# Side-chain swaps in a minibinder against a Roseburia protein

The target is the large polyvalent protein-associated domain-containing protein from Roseburia, possibly a single domain of it.

Target sequence: MDKLDIVTDESGNKVVLLPEIIFSNKQNINWDDVEDYLGKYVGELIEIAETRDIIYIGNKFPDEYGGSSYTRKTKGARAKAKANAAQGIREMVEIATDKVYRENHKEKHSEDAHNGWFYYVTRFAIPLYDNEKKTGEYNVYSACLVVNHAANGKMYLYDVVDIKKEASNPLKTIK

Starting binder sequence: MSREEREKARIMRQKIERLREILADNSLTSEQARKKMQDIFLDLENKGIDISDEALELFRELLRKFR

Here is the predicted structure of the unmutated complex.
Amino acid sequence: MDKLDIVTDESGNKVVLLPEIIFSNKQNINWDDVEDYLGKYVGELIEIAETRDIIYIGNKFPDEYGGSSYTRKTKGARAKAKANAAQGIREMVEIATDKVYRENHKEKHSEDAHNGWFYYVTRFAIPLYDNEKKTGEYNVYSACLVVNHAANGKMYLYDVVDIKKEASNPLKTIK
Amino acid sequence: MSREEREKARIMRQKIERLREILADNSLTSEQARKKMQDIFLDLENKGIDISDEALELFRELLRKFR
């Protein structure tokens, strides 16, 4: 699997460029297909460049990604964006920033959740098409990586949420 | 240390040696190296063996080499 291109926007933020749209039906994303696609990442460890945190992708990640409360409520362009972001998980983790910690002091009966949650900001961009041909422009989305700091000390990628289209002009690249 | 703990320590040492072999193998593509690392960490996870600090540091070195 080839590394995706990463560019820097005008504000200095890194953005992962998705190479194509592989999940195109935004009115009815097939989340089972997305989960199957994500299976290739299970067992990978990825370093976040800014913090040097090592993030593990466990066997629950595809199911959480496709079936979480956030995903079930996500529709239209944002659902399509999340589905296609499955292509860029490694790079989205690598470029993550703005780490925030939240202690899990209310989850007494959850699976060994005495530790807490880390949240990171990441960005990806979906290519725009005109008559089935890429225009060279991209719509940029920000998203939040949800990372569980489990009792065993490992940091597991759990979900990608809060997907928002950025208000800036579409990115232009020359490939 | 229990028999189970000794066996887990032995397996971790074997995985560390395997990681060093991957790091030294200049014939591997990035995808080949990633798959080998993935198989190692999946096996550890399936056996309930925590990844040691030494193994994590080798992983970081591998990521830099096979970037």

All structures and binding changes described here are a computational model's predictions, not experimental observations.

## Design 1: E31D/Q38V/F41V

With E31D/Q38V/F41V, the design is expected to be a stronger binder than the start, and it becomes the parent sequence. All three swaps lie in binder helix 2. D31 keeps a hydrogen bond to the backbone of target M1. V38 still rests against target G43 and E44 but cannot make glutamine's hydrogen bonds to the target backbone at K40 and V42. V41 retains phenylalanine's contacts with target L45 and Y56 and adds G43.

Elsewhere, binder R67 gains a salt bridge to target E94, while binder I51 leaves target K154. No single swap can be credited.

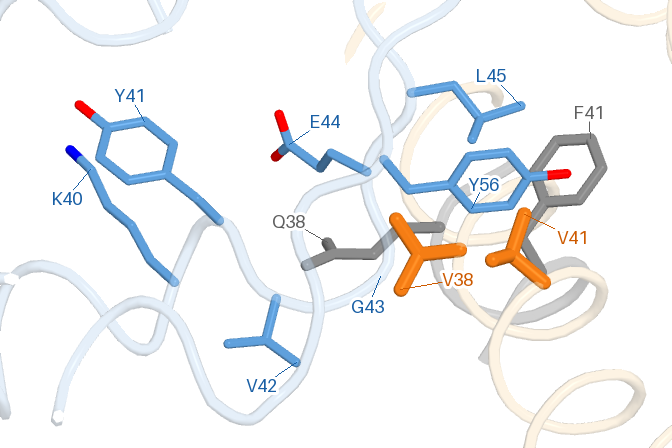
Q38V/F41V near target K40, V42, G43, E44, L45 and Y56, with old side chains gray, new ones orange and target residues blue. Here and below, any dashes link polar atoms that lie close in one sampled model; a bond that most other predictions lack is treated as absent in the text.

## Design 2: V38Q/L56I

V38Q/L56I makes the design more likely to bind, by the model, and both swaps are kept. Binder Q38 recovers its hydrogen bonds to the backbone of target K40 and V42. In helix 3, I56 lies against target I54 just as leucine did. The restored amide is the likelier cause, since it can pair with backbone groups that valine only covers, but the swaps are not tested separately.

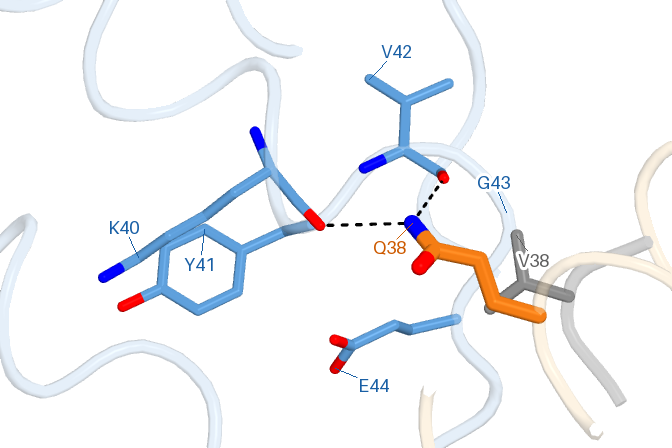
V38Q beside the target stretch from K40 to E44.

## Design 3: D31E/E45M/F66Y

The D31E/E45M/F66Y design is expected to be a stronger binder and replaces the parent sequence. In helix 2, M45 gives up glutamate's salt bridge to target K154 and hydrogen bond to target Y156, settling against target G58 instead. The adjoining binder loop gains hydrogen bonds, from D50 to target N152 and from the I51 backbone to target K154, which may offset the loss.

Binder position 31 loses its hold on target M1, and position 66 in helix 3 has no stable contact before or after.

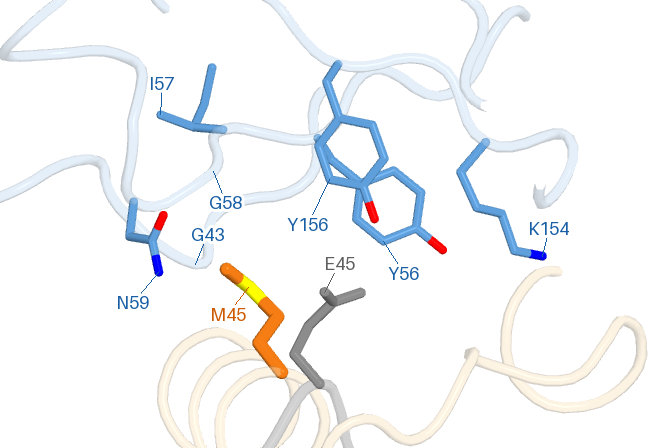
E45M among target Y56, G58, N59, K154 and Y156.

## Design 4: F59Y/R60H/L63F

F59Y/R60H/L63F is expected to give a much weaker binder, so the parent sequence stands. In helix 3, Y59 still meets target L45, and F63 presses on target E47, which leucine only grazed. H60 hydrogen-bonds to target E47 but lacks arginine's salt bridge there and its hydrogen bond to the backbone of target R52. Binder R64 also loses its salt bridge to E47. Histidine is shorter and mostly neutral, so lost charge pairing is a plausible cause.

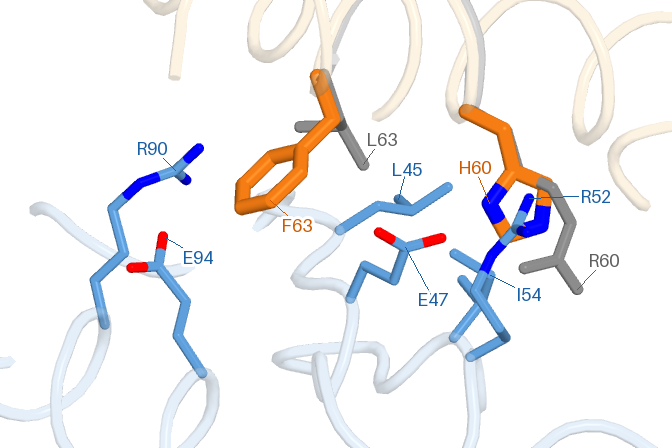
R60H/L63F near target L45, E47, R52 and I54.

## Design 5: M45E

With M45E alone, the design is less likely to bind, by the model, and methionine stays. Binder E45 regains its salt bridge to target K154, but the binder loop loses its hydrogen bonds to target N152 and K154. Glutamate may compete with the loop for that lysine in this sequence. New contacts from binder R34 to target R90 and binder R67 to target E94 apparently do not compensate.

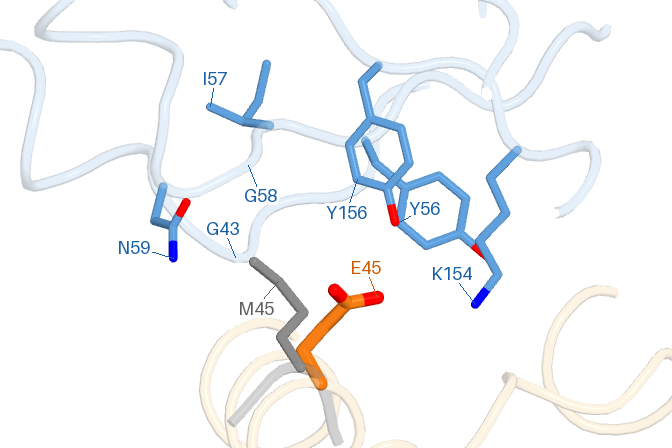
M45E with target Y56, G58, K154 and Y156.

## Design 6: L42F/I51M/L63E

L42F/I51M/L63E leaves the design far less likely to bind, by the model, and is discarded. In the parent sequence, L42 in helix 2 sits against target V42 and G43, loop residue I51 touches target Y56, and L63 skims target L45, E47 and I54. The new design cannot be placed reliably, so its contacts are unknown. Crowding by the phenylalanine and repulsion between binder E63 and target E47 are both possible.

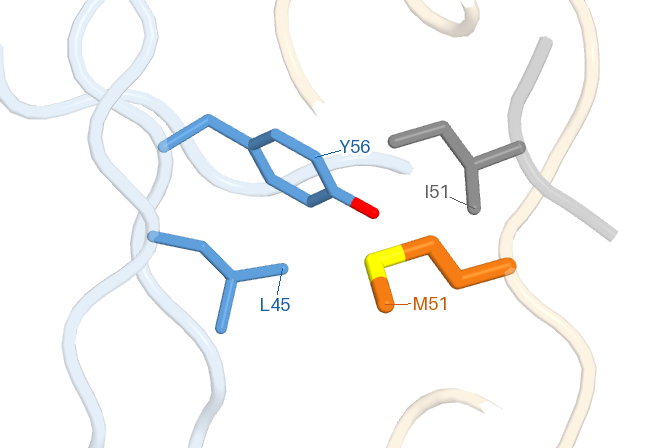
I51M near target L45 and Y56.

## Design 7: N26D/S30L/V41F

A stronger binder is expected from N26D/S30L/V41F, and all three swaps carry forward. Binder positions 26, in a loop, and 30, in helix 2, make no lasting target contact with either side chain. F41 keeps valine's contact with target L45 but not with G43.

The gains appear along helix 2: binder E31 forms a salt bridge with target R90, and binder R34 pairs with target E44 and hydrogen-bonds to the target L45 backbone. Some packing against target G58, N152 and I54 is lost. The binder may sit a little differently, though the swap responsible is unclear.

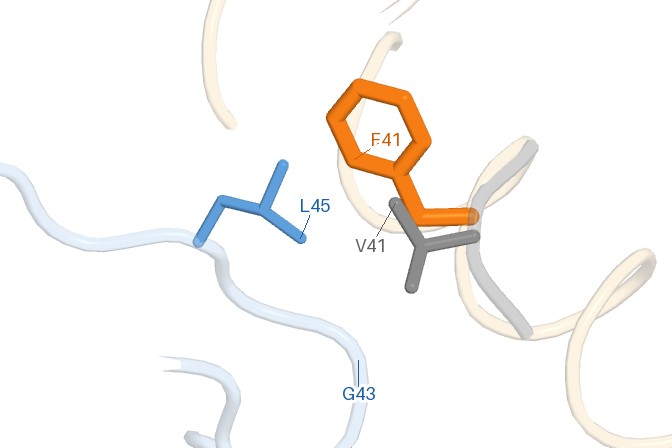
V41F beside target G43 and L45.

## Design 8: L42Q/R60V/L63A

The L42Q/R60V/L63A design is expected to be a far weaker binder and is dropped. The model finds no dependable bound arrangement. Valine at binder position 60 cannot supply the salt bridge to target E47, alanine shortens another side chain touching E47, and glutamine puts a polar group where leucine met target V42 and G43. Any of these could contribute.

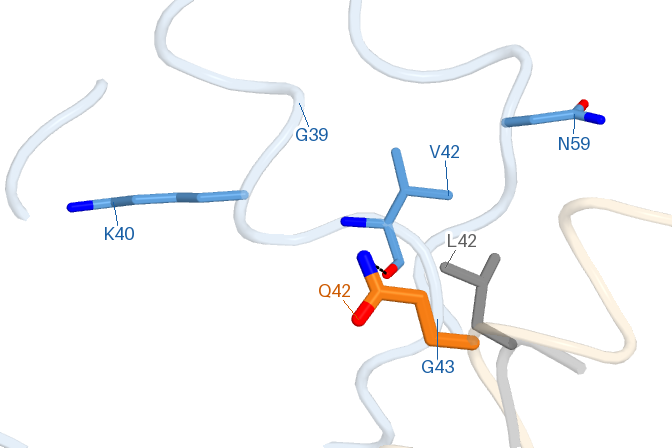
L42Q near target K40, V42, G43 and N59.

## Design 9: M45E

Applied to the current parent sequence, M45E makes the design more likely to bind, by the model, and is retained. Methionine lay against target G43 and Y56. Glutamate now hydrogen-bonds to target Y56 and to both the side chain and backbone of target N59. Target K154 loses its bond to the binder I51 backbone but pairs with binder D53, and packing returns at target N152 and I54.

The same swap is unfavorable in design 5, where glutamate pairs with target K154. The intervening N26D/S30L/V41F swaps seem to change which partners it reaches.

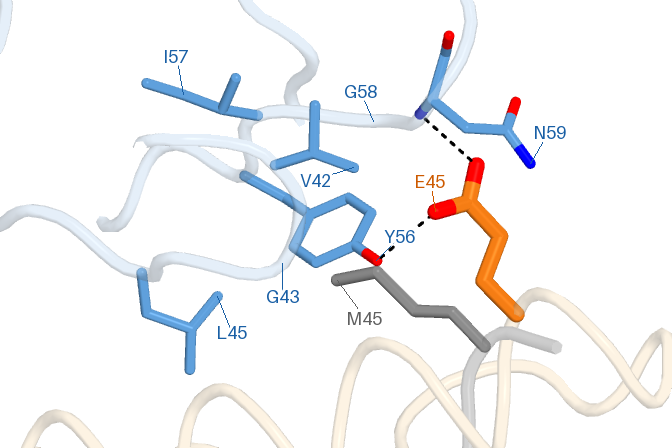
M45E among target G43, Y56, G58 and N59.

## Design 10: E45K

E45K is expected to produce a much weaker binder, and glutamate stays. Lysine only brushes target Y56 and N59, and the hydrogen bonds to them disappear, although the binder I51 backbone regains target K154. Lysine's charged amine cannot accept hydrogen bonds as a carboxylate does, which probably makes it a poor match here.

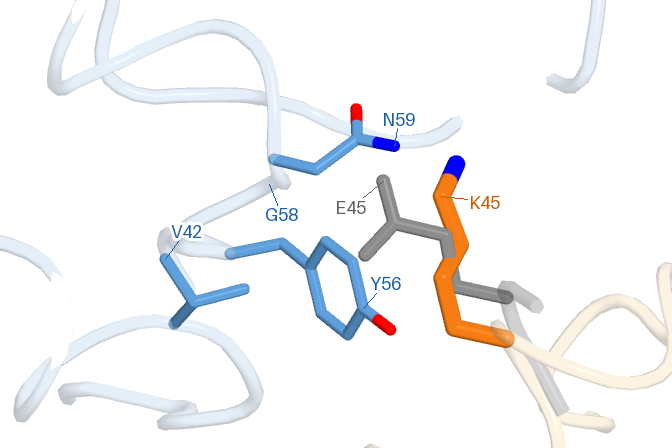
E45K near target Y56, G58 and N59.

## Design 11: E45L/D50E/R60H

By the model, E45L/D50E/R60H is far less likely to bind, so the parent sequence is unchanged. No trustworthy complex emerges. Leucine cannot reproduce the hydrogen bonds to target Y56 and N59, E50 lengthens the loop side chain that meets target N152, and histidine probably weakens pairing with target E47. Their separate effects are unknown.

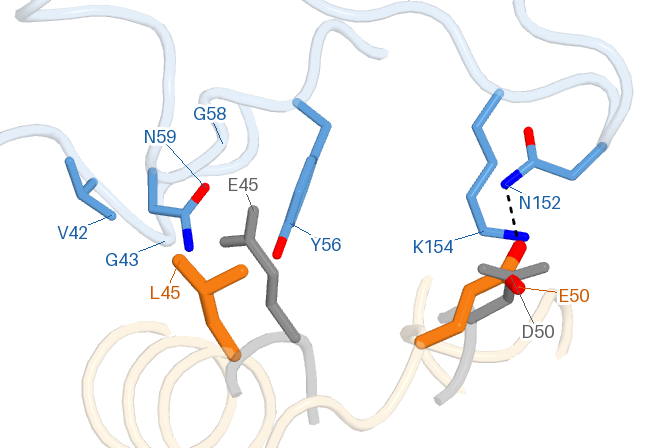
E45L/D50E with target Y56, N59, N152 and K154.

## Design 12: E31K/L42M

With E31K/L42M, a much weaker binder is expected, and neither swap is kept. Reversing the charge at binder position 31 trades the salt bridge with target R90 for one with target D2, plus contact with M1. Binder M42 rests on target V42, which leucine only lightly touched in the parent sequence. Binder R34, F41 and I51 also gain contacts, so added contacts need not help. Losing the link to target R90 may matter, but L42M could share the blame.

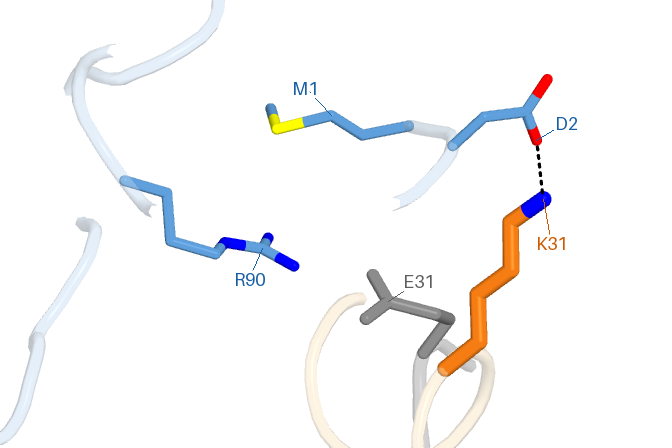
E31K near target M1, D2 and R90.

## Design 13: Q38V/N46Q

Q38V/N46Q makes the design far less likely to bind, by the model, and is set aside. Its position on the target is uncertain. Binder N46, in helix 2, has only marginal contact with target N59, so removing the hydrogen bonds from binder Q38 is the more obvious explanation. However, Q38V is part of a favorable set in design 1, so the surrounding sequence or N46Q may also matter.

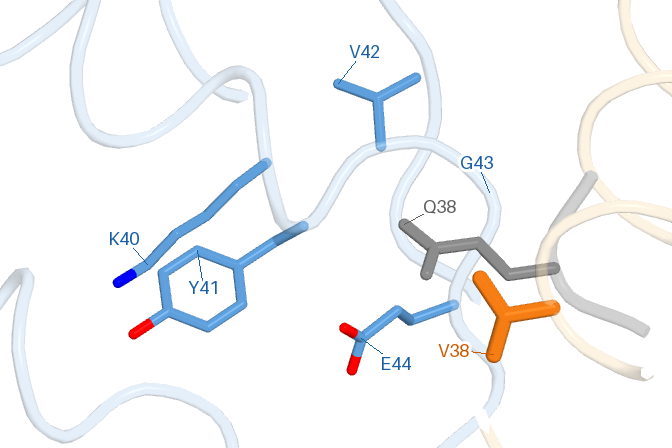
Q38V beside target K40, V42, G43 and E44.

## Design 14: E31R/Q38A

The E31R/Q38A design is expected to be a far weaker binder and is not carried forward. Binder R31 has no stable partner and may be repelled by target R90. Binder A38 still touches target G43 and E44 but loses the hydrogen bonds to the target backbone. Target N59 also exchanges a hydrogen bond with binder E45 for one with binder N46. Both swaps remove polar links, so either could explain the decline.

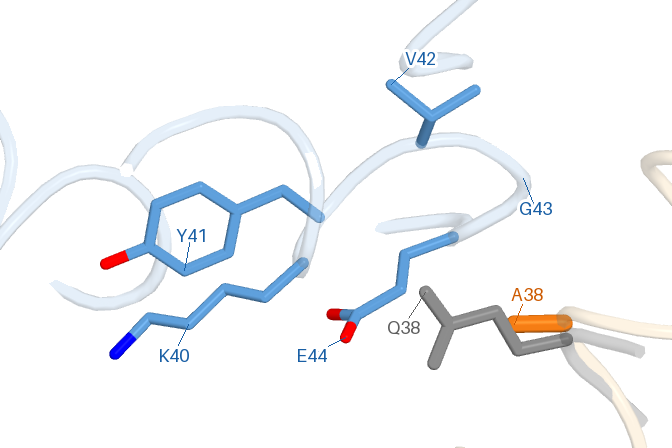
Q38A against the target segment from K40 to E44.

## Design 15: D43E

D43E leaves the design about as likely to bind, by the model, and the parent sequence is retained. Neither side chain at this helix 2 position engages the target consistently, and the charge is the same, which fits the neutral result.

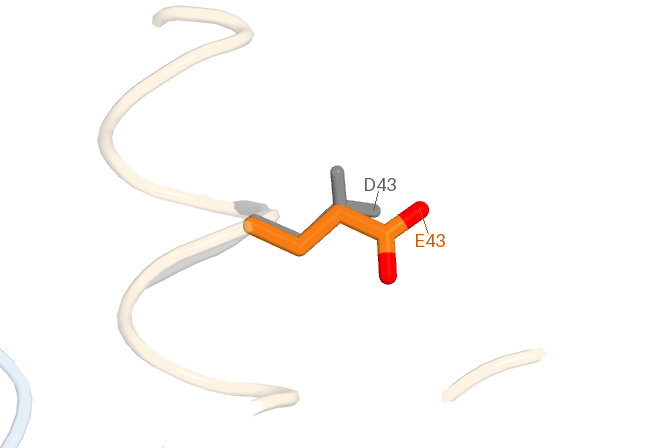
D43E, with no target residue close enough to be drawn.

## The resulting binder: N26D/S30L/L56I/F66Y

Design 9 is the best overall. It is expected to be a much stronger binder than the start, and its interface is predicted with confidence.

Final sequence: MSREEREKARIMRQKIERLREILADDSLTLEQARKKMQDIFLDLENKGIDISDEAIELFRELLRKYR

Binder positions 31, 38, 41 and 45 all return to their starting residues. Of the lasting swaps, only L56I is in steady contact with the target, so direct contacts by the new side chains do not readily explain the gain.

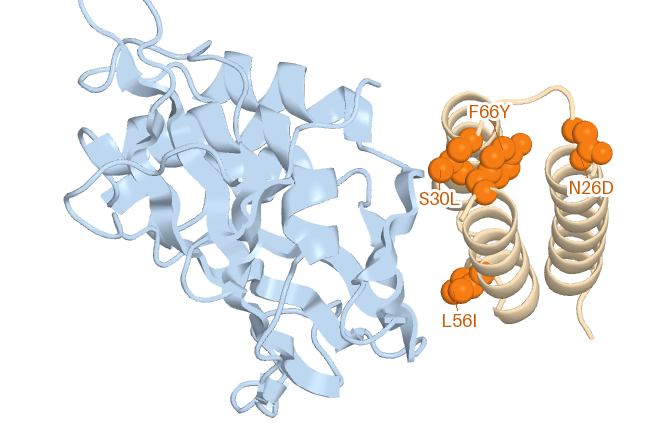
The whole final complex, with the target pale blue, the binder pale orange and side chains that differ from the start as orange spheres.

## What this target wants from a binder

In binder helix 2, the predictions favor an acid at 31 for target R90, a glutamine at 38 for the target backbone at K40 and V42, and a hydrophobic residue at 41 for target L45. Glutamate at 45 is favored when it reaches target Y56 and N59; where it pairs with target K154 instead, methionine does better.

Beyond that helix, the best design uses binder D50 and D53 to engage target N152 and K154. Hydrophobic residues at binder 56 and 59 cover target I54 and L45, and arginine at 60 pairs with target E47.

The predictions disfavor lysine at binder 45. They also argue against positive charge at 31, removing the amide at 38 from the final sequence, and replacing binder L42, R60 or L63, although that evidence comes only from combined swaps.